Mutating an Antibody Fv Against a Lactobacillales Abasic Site Processing Protein

The target was the abasic site processing protein from Lactobacillales.

Target sequence: MCGRYLYDKNEQILFDYYEEITSRGVDVSDLKDGTIYPSNQVVTLGANPEGKIVPGITRWGFTGFKPSQLMINARVETVREKKTFQGPFEDQRIVFPMSAFFEFSEDKEAYTFSDSGRVIYVGGFYRIYPDKKTGQKQAESIILTTEPDEVVRPIHNRMPLLIPQADIAKWILDDGFAFNYQKPTHQQLEPTKMS

Starting Fv, with each chain numbered sequentially: VH: QVQLVQSGAEVRKPGASVTVSCKTSGYTFTSYLDVWVRQAPGQGLEWMGVIIPLNGKTYFAQKFKGRVTLTRDTSTSTVFMELSSLRSDDTAIYYCARRPLYVSSSGQGPYREFWGQGTLVTVSS VL: DIVMTQSPLSLPVTPGEAASISCRSSQSVYHFWEGNVLDWYLQKPGQSPQLLIYLASNRATGVPHRFSGSGSGTEFTLKISRVEAEDVGVYYCMQSKSGRTFGQGTKVEIK

The predicted pose of the binder on its target:
Amino acid sequence: MCGRYLYDKNEQILFDYYEEITSRGVDVSDLKDGTIYPSNQVVTLGANPEGKIVPGITRWGFTGFKPSQLMINARVETVREKKTFQGPFEDQRIVFPMSAFFEFSEDKEAYTFSDSGRVIYVGGFYRIYPDKKTGQKQAESIILTTEPDEVVRPIHNRMPLLIPQADIAKWILDDGFAFNYQKPTHQQLEPTKMS
Amino acid sequence: QVQLVQSGAEVRKPGASVTVSCKTSGYTFTSYLDVWVRQAPGQGLEWMGVIIPLNGKTYFAQKFKGRVTLTRDTSTSTVFMELSSLRSDDTAIYYCARRPLYVSSSGQGPYREFWGQGTLVTVSS
Amino acid sequence: DIVMTQSPLSLPVTPGEAASISCRSSQSVYHFWEGNVLDWYLQKPGQSPQLLIYLASNRATGVPHRFSGSGSGTEFTLKISRVEAEDVGVYYCMQSKSGRTFGQGTKVEIK
Repeated sequence: MCGRYLYDKNEQILFDYYEEITSRGVDVSDLKDGTIYPSNQVVTLGANPEGKIVPGITRWGFTGFKPSQLMINARVETVREKKTFQGPFEDQRIVFPMSAFFEFSEDKEAYTFSDSGRVIYVGGFYRIYPDKKTGQKQAESIILTTEPDEVVRPIHNRMPLLIPQADIAKWILDDGFAFNYQKPTHQQLEPTKMS
Repeated sequence: QVQLVQSGAEVRKPGASVTVSCKTSGYTFTSYLDVWVRQAPGQGLEWMGVIIPLNGKTYFAQKFKGRVTLTRDTSTSTVFMELSSLRSDDTAIYYCARRPLYVSSSGQGPYREFWGQGTLVTVSS
Repeated sequence: DIVMTQSPLSLPVTPGEAASISCRSSQSVYHFWEGNVLDWYLQKPGQSPQLLIYLASNRATGVPHRFSGSGSGTEFTLKISRVEAEDVGVYYCMQSKSGRTFGQGTKVEIK
């Protein structure tokens, strides 16, 4: 399961998304870059009510039924069958822009997967939910996973659901496209073994 | 260059309907929002509604619900605004405006909004 | 509906002087995702409107640096540091948090 990714602001596109959020006068003190972990506040792209796609802050992970539970991934093959995920997936799709994602082999060796320095976009969704500490509503997000491609399969049995940059608007706004999109296309990932 | 070209001036009687078209070039038709605004003589700007050409979804100002229809023809890169049950106070210049669905990746980059030339609709008895 | 109120409605200026236009909303235009969803437009005589400032403080592409926007929540300001003859026209603020609503307009003229 994807539980870690890299958001490198040295890449101009990722810096620009981050800077656009910071220019809004919202509280960005907890917004993360670099290595991203579950529960971090992160950059995501989503649609406003008129369908304009803008960067925004979501906290990675849905609050679970138990106090310590955090749901960070959902399988695209069954997401519409899960009561907690169906509504958010159908109505509030997003993408996670990133530099690379991490996966771990059965031998617990870490690998990163990147696209030759290009930004990777991973499909997901969000909901508005009360923060237990403050009572204030916040956006919580989940990363979608799918079957691995030929590059990831030797390392792990799942991978993030990759969305080609040209398809981001369709993924977010077009239900016919999004409900039928289950496996990555059009990207050549490069694995790097972490030492 | 992006160009928005609207259909020509129209004259109608009260109770009729009118359709104003808005064509674009230079953008992929499905990658923007289409916003409709009108301006009565000597008056300010008034929002009417918006259509997302990608999925055809529409949102309207409450004042115009039930009288305004927005549609698109993706094969011709055209959006159509129809206003029905016209009244004399519907006399105005009608504008289409378009903006990319994506927010610019730069604070100064192509966060651009393009406007048509306007279409005068005159409603007179 | 969110009502937008501009002040002043008429603003005669001398070229080279600063100008300031205020815009007040009946409700906060703060959106949890986008921030302050408040734009400024200029409509020059005989022309279509053009976007100057989006999201309270960001200049649209090609807009001179003499234009700046500020404010949050319900109170917003457009400033022109040194007015030029080409800046004449009607300035509108517009919120897009809930529907879209324009202010009444501020007519800027050379005196």

All structures and binding effects described here were predicted by computation, and none was measured.

The first candidate, H:S105R + H:Y111D + L:G35I, was strongly disfavored by the calculation. (H: and L: mark the antibody's heavy and light chains; unprefixed residues belong to the target.) H:Tyr111 had rested against Lys52, L:Gly35 had grazed Val26, and H:Ser105 had lacked a stable partner. The mutant could not be placed reliably on the target, so contacts could not explain the loss. The starting Fv remained the working design.

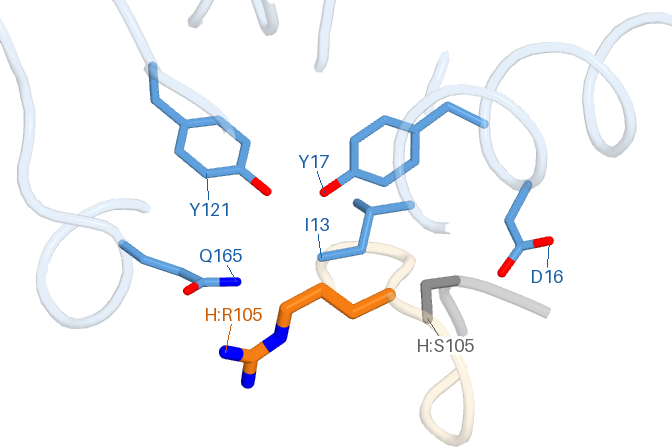
H:S105R is shown with Ile13, Asp16, Tyr17 and Gln165; in the close-ups, old side chains are gray, new ones orange and target residues blue. Throughout, dashed lines are the polar contacts of just the one model drawn; some don't hold up in repeat predictions, and the text doesn't count them.

H:L33H + H:N55F + H:Y59F ranked worse and was set aside. H:Asn55 had hydrogen-bonded to the backbone of Leu173. Phenylalanine, unable to form that bond, lay across Ala169, Lys170, Leu173 and Asp174, while H:Leu54 lost its hold on the first three. The ring may simply have displaced a useful neighbor. H:His33 added a contact with Lys52, and H:Phe59 lost the tyrosine's light touch on Pro49.

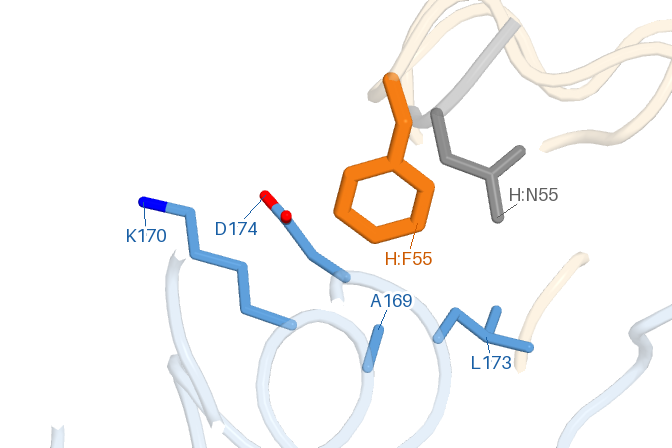
H:N55F is shown with Ala169, Lys170, Leu173 and Asp174.

H:V103T + H:G107L + L:W33F gave a predicted gain and became the working design. In CDR-H3, H:Val103 had only skimmed the target. Threonine, similar in shape but bearing a hydroxyl, hydrogen-bonded to Glu20, packed against Lys52 and Val54, and paired its backbone with the strand at Ile53. H:Leu107 reached Tyr17 and Gln165, where glycine had offered nothing, and H:Ser104 and H:Ser106 also engaged the target. In CDR-L1, L:Phe33 gave up the tryptophan's hydrogen bonds and some packing but still covered Gly46, Val54, Gly56 and Thr58. The new CDR-H3 contacts plausibly helped, although no mutation was tested alone.

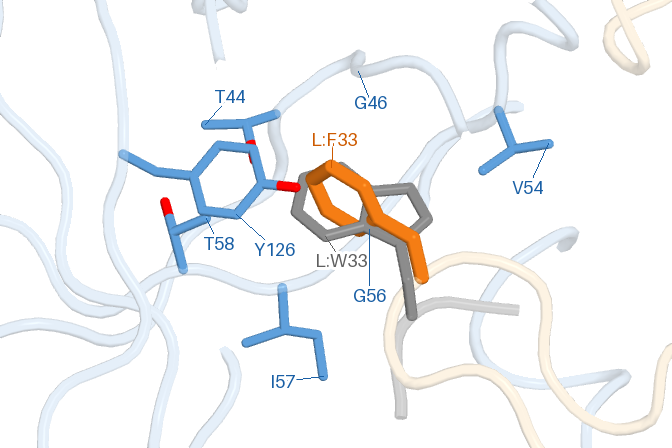
L:W33F is shown with Gly46, Val54, Gly56, Thr58 and Tyr126.

H:S31D + L:A56V + L:N58K was superior by the score and was carried forward. In CDR-L2, L:Asn58 had brushed Ser23, whereas the longer lysine packed against Glu20, a suitable neighbor for a positive charge, though no salt bridge appeared. L:Val56 came just within reach of Ser23, and H:31 made no lasting contact as either residue. Elsewhere, H:Ile52 met Gly51 and L:Asn36 bonded to the Arg24 backbone, so part of the benefit may have been indirect.

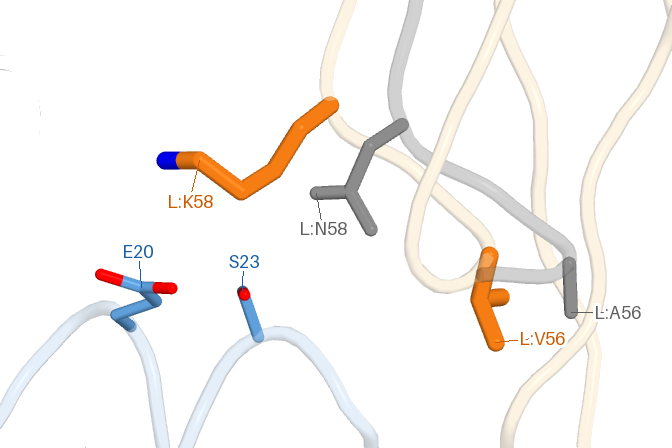
L:N58K and L:A56V are shown with Glu20 and Ser23.

The calculation favored H:R99W + L:F32I, which became the working design. H:Arg99 had held a positive charge near Lys52, and the neutral tryptophan, only glancing off that lysine, presumably relieved the repulsion. H:Tyr111 now hydrogen-bonded to Lys52, although L:Arg100 brought another positive charge close. L:Ile32 kept the phenylalanine's contact with Ile128 and added Lys137 and Gln138, suggesting that a branched aliphatic group suited this patch.

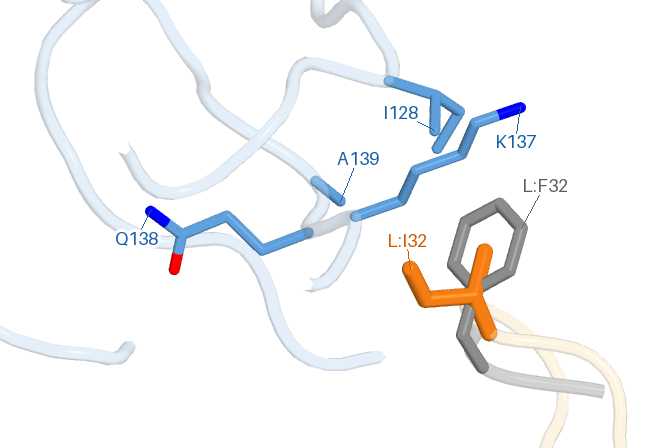
L:F32I is shown with Ile128, Lys137, Gln138 and Ala139.

H:N55V + H:P100E produced a large predicted loss and was discarded. H:Val55 packed against Lys170 but, like phenylalanine earlier, lacked the hydrogen bond to Leu173. H:Glu100 stayed as marginal to Lys52 as proline had been, forming no salt bridge. H:Leu101 lost Leu173 and H:Ser104 lost Glu20, perhaps because CDR-H3 shifted without its rigid proline.

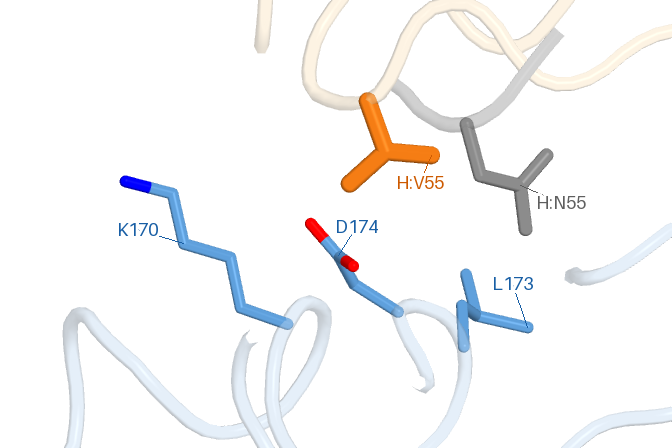
H:N55V is shown with Lys170, Leu173 and Asp174.

H:I52Y + L:F33K + L:V56N ranked far worse than the working design. L:Lys33 hydrogen-bonded to Tyr126 and the Ala47 backbone but abandoned Gly46, Val54, Gly56 and Thr58. Glycines leave a shallow strand surface that a flat ring probably covers better than a flexible, charged chain. H:Tyr52 also lost the isoleucine's contacts with Glu50 and Gly51, while L:Asn56 remained peripheral.

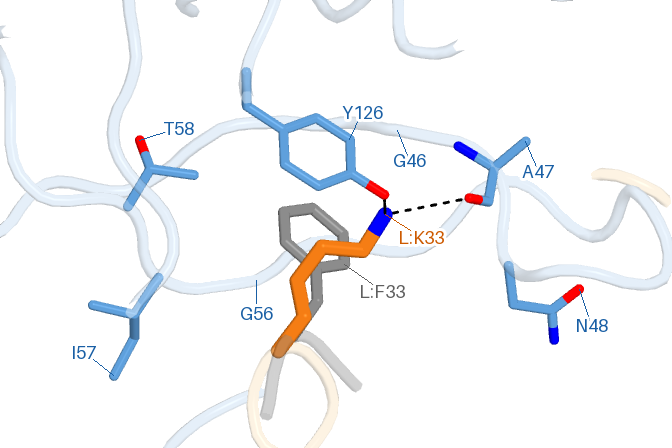
L:F33K is shown with Gly46, Ala47, Gly56, Thr58 and Tyr126.

H:L101P + H:T103L was heavily disfavored by the calculation and was dropped. Both original residues had made backbone hydrogen bonds with Ile53. Proline has no amide hydrogen and restricts the backbone, and leucine has no hydroxyl for Glu20. Either might have disrupted this pairing, but no dependable binding geometry emerged to confirm it.

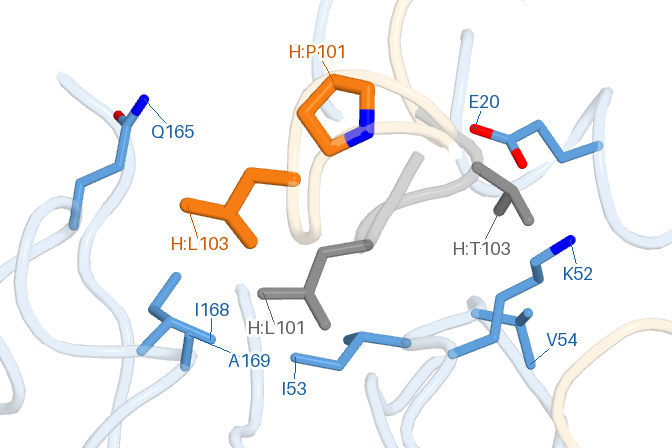
H:T103L and H:L101P are shown with Glu20, Lys52, Ile53 and Val54, the variant overlaid on the earlier design's pose.

H:S104A + H:S106Q + L:L55P ranked about level with the working design and was not adopted. H:Ala104 kept Tyr17 but lost the serine's hydrogen bond to Glu20. H:Gln106, still against Ile13, added a bond to its backbone and a contact with Tyr17. L:Pro55 met Arg24 as leucine had. The changes may have canceled, or these positions may have mattered little.

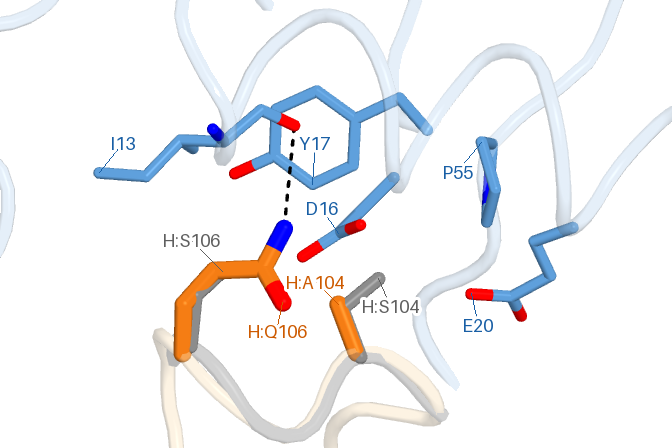
H:S106Q and H:S104A are shown with Ile13, Asp16, Tyr17 and Glu20.

H:L101R + L:E34F was far inferior by the score and was rejected. The Fv took a different pose. H:Arg101 formed salt bridges with Asp91 and Asp175, replacing the leucine's pairing with Ile53 and packing on Leu173. L:Phe34 lay against Asn48 and Pro49 without the glutamate's hydrogen bonds to Asn48 and Arg24. The new salt bridges apparently did not compensate for the original arrangement.

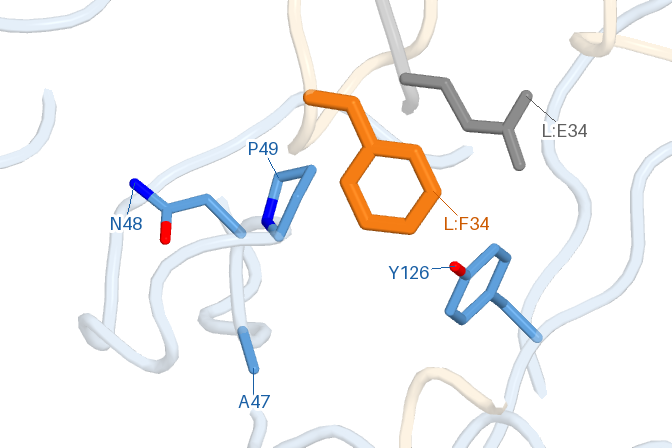
L:E34F is shown with Ala47, Asn48, Pro49 and Tyr126, the old binder overlaid on the new pose.

H:L54F + L:F33L brought a predicted loss, leaving the working design unchanged. H:Phe54 retained the leucine's partners and added Asp174, though H:Leu101 slipped off Leu173. L:Leu33 touched only Tyr126, leaving the surface around Gly46 and Gly56 uncovered. Together with the lysine result, this suggested that L:33 needed a ring and that hydrophobicity alone was insufficient.

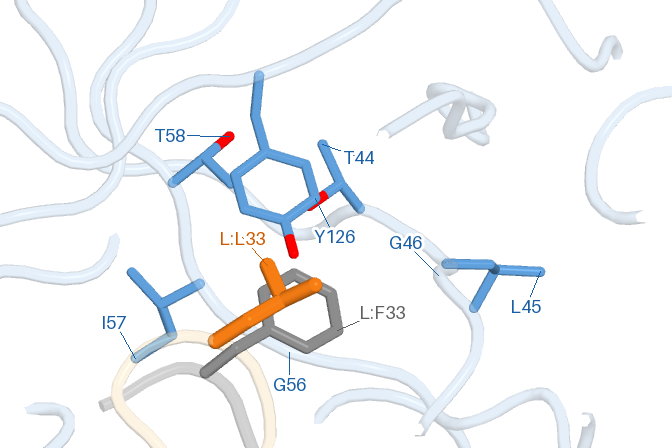
L:F33L is shown with Gly46, Gly56, Thr58 and Tyr126.

H:K57E + H:Y102F made little predicted difference and was not kept. H:Phe102 preserved the tyrosine's packing against Ile53, Ile168 and Ala169 without its hydrogen bond to the Ala169 backbone. H:Glu57 turned a salt bridge with Asp175 into a pairing of like charges. Neither polar interaction seemed essential, unless a new contact between H:Leu101 and Ile53 offset their loss.

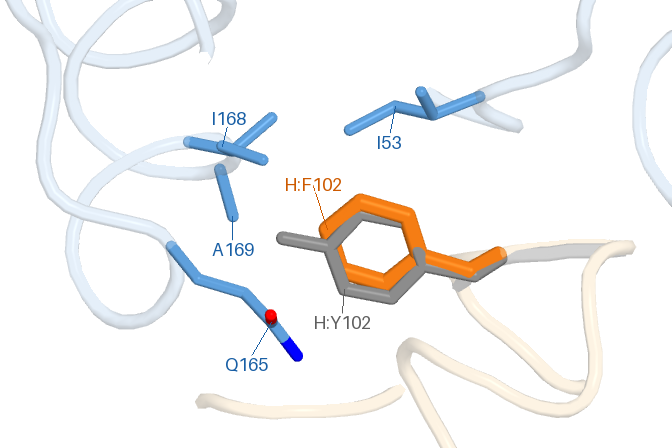
H:Y102F is shown with Ile53, Gln165, Ile168 and Ala169.

H:L54D + H:L107V + L:I32F ranked much worse and was abandoned. H:Asp54 surrendered the leucine's packing on Ala169, Lys170 and Leu173 and placed a negative charge near Asp174, probably a costly exchange. The shorter H:Val107 kept Tyr17 but missed Gln165, and restoring phenylalanine at L:32 lost Gln138.

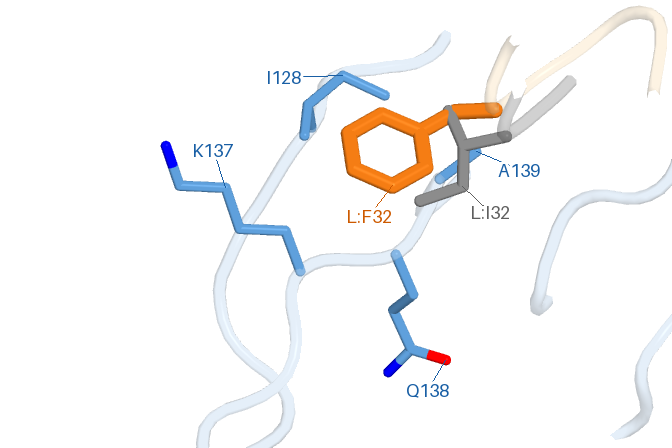
L:I32F is shown with Ile128, Lys137, Gln138 and Ala139.

A large predicted loss followed H:L33V + H:V50R + H:S104N, which was not retained. H:Asn104 reproduced the serine's contacts with Tyr17 and Glu20, so the other mutations were likelier causes. H:Val33 no longer packed against Gly51 and Lys52. H:Arg50 exchanged valine's packing on Glu50 for hydrogen bonds to the Pro49 and Glu50 backbone, and H:Ile52 lost Glu50. This target loop seemed to prefer close aliphatic packing.

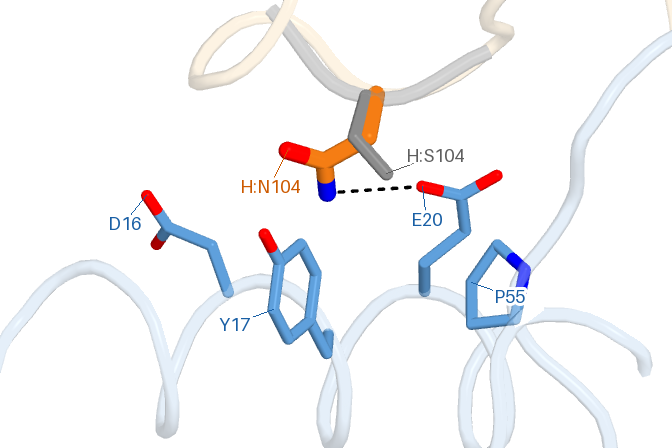
H:S104N is shown with Asp16, Tyr17, Glu20 and Pro55.

H:Y102I + H:T103R + L:R100Q was inferior by the score and was passed over. H:Ile102 held Ile53 but no longer reached Ile168 or Ala169. H:Arg103 kept the backbone pairing and formed a salt bridge with Glu20, yet sat near Arg24 and Lys52, whose positive charges may have offset it. L:Gln100 escaped repulsion from Lys52 but gave up the arginine's salt bridge with Glu50.

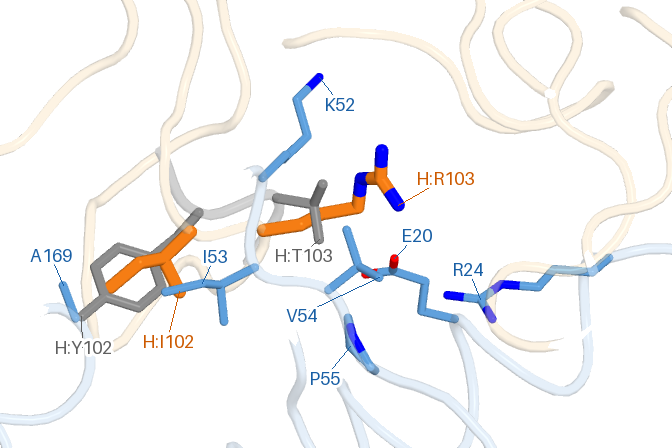
H:T103R and H:Y102I are shown with Glu20, Arg24, Lys52, Ile53 and Ala169.

H:L54E + H:Y102V + L:Y30L was strongly disfavored by the calculation and was discarded. H:Glu54 retained only Ala169 of the leucine's partners, and H:Val102, like isoleucine, reached only Ile53. With H:Leu101 also off Leu173, the Fv had lost most of its nonpolar contact with that helix. L:Leu30 grazed Val26 much as tyrosine had.

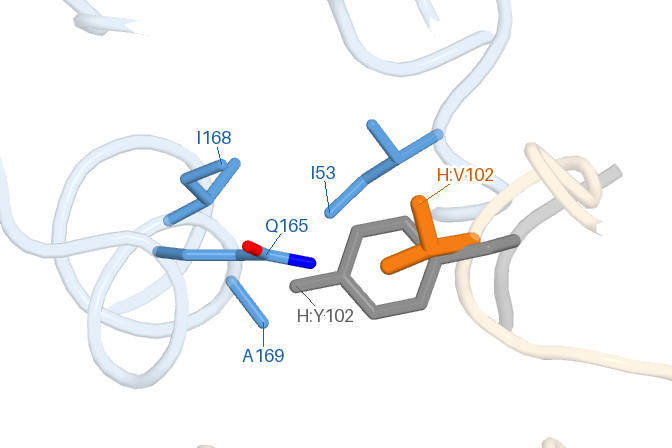
H:Y102V is shown with Ile53, Gln165, Ile168 and Ala169.

The best design was therefore the fifth candidate, carrying H:S31D + H:R99W + H:V103T + H:G107L + L:F32I + L:W33F + L:A56V + L:N58K. It ranked far better than the starting Fv, and its interface was predicted with confidence.

Final sequence: VH: QVQLVQSGAEVRKPGASVTVSCKTSGYTFTDYLDVWVRQAPGQGLEWMGVIIPLNGKTYFAQKFKGRVTLTRDTSTSTVFMELSSLRSDDTAIYYCARWPLYTSSSLQGPYREFWGQGTLVTVSS VL: DIVMTQSPLSLPVTPGEAASISCRSSQSVYHIFEGNVLDWYLQKPGQSPQLLIYLVSKRATGVPHRFSGSGSGTEFTLKISRVEAEDVGVYYCMQSKSGRTFGQGTKVEIK

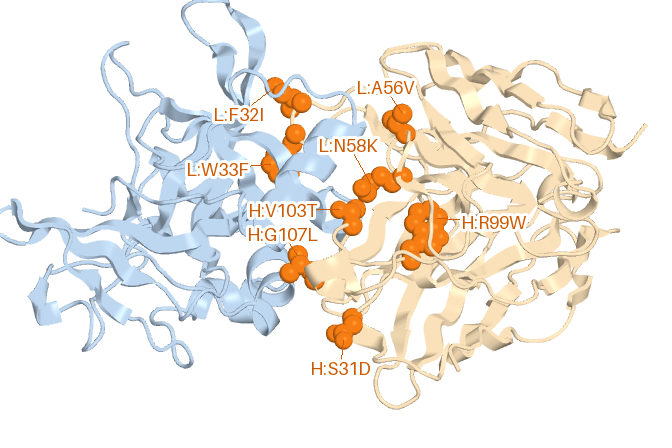
The final complex is shown with the target in pale blue, the binder in pale orange and side chains that differ from the start as orange spheres.

Because mutations always came in groups, preferences at single positions are inferences. The predictions favored a CDR-H3 paired with the Ile53 strand through H:Leu101 and H:Thr103, with a small polar side chain at H:103 facing Glu20. They favored an aromatic ring at H:102 to reach Ile168 and Ala169, leucine at H:54 against Ala169, Lys170 and Leu173, a hydrogen-bond donor at H:55, and leucine at H:107 against Tyr17 and Gln165. Around Glu50, they favored aliphatic residues at H:33, H:50 and H:52. In the light chain, they favored phenylalanine at L:33 over Gly46 and Gly56, isoleucine at L:32 beside Ile128, and glutamate at L:34 bonded to Asn48.

The calculation argued against acidic residues at H:54, proline or arginine at H:101, nonaromatic residues at H:102 or L:33, and additional positive charge near Lys52. New salt bridges and hydrogen bonds brought no predicted gain in candidates that sacrificed established packing.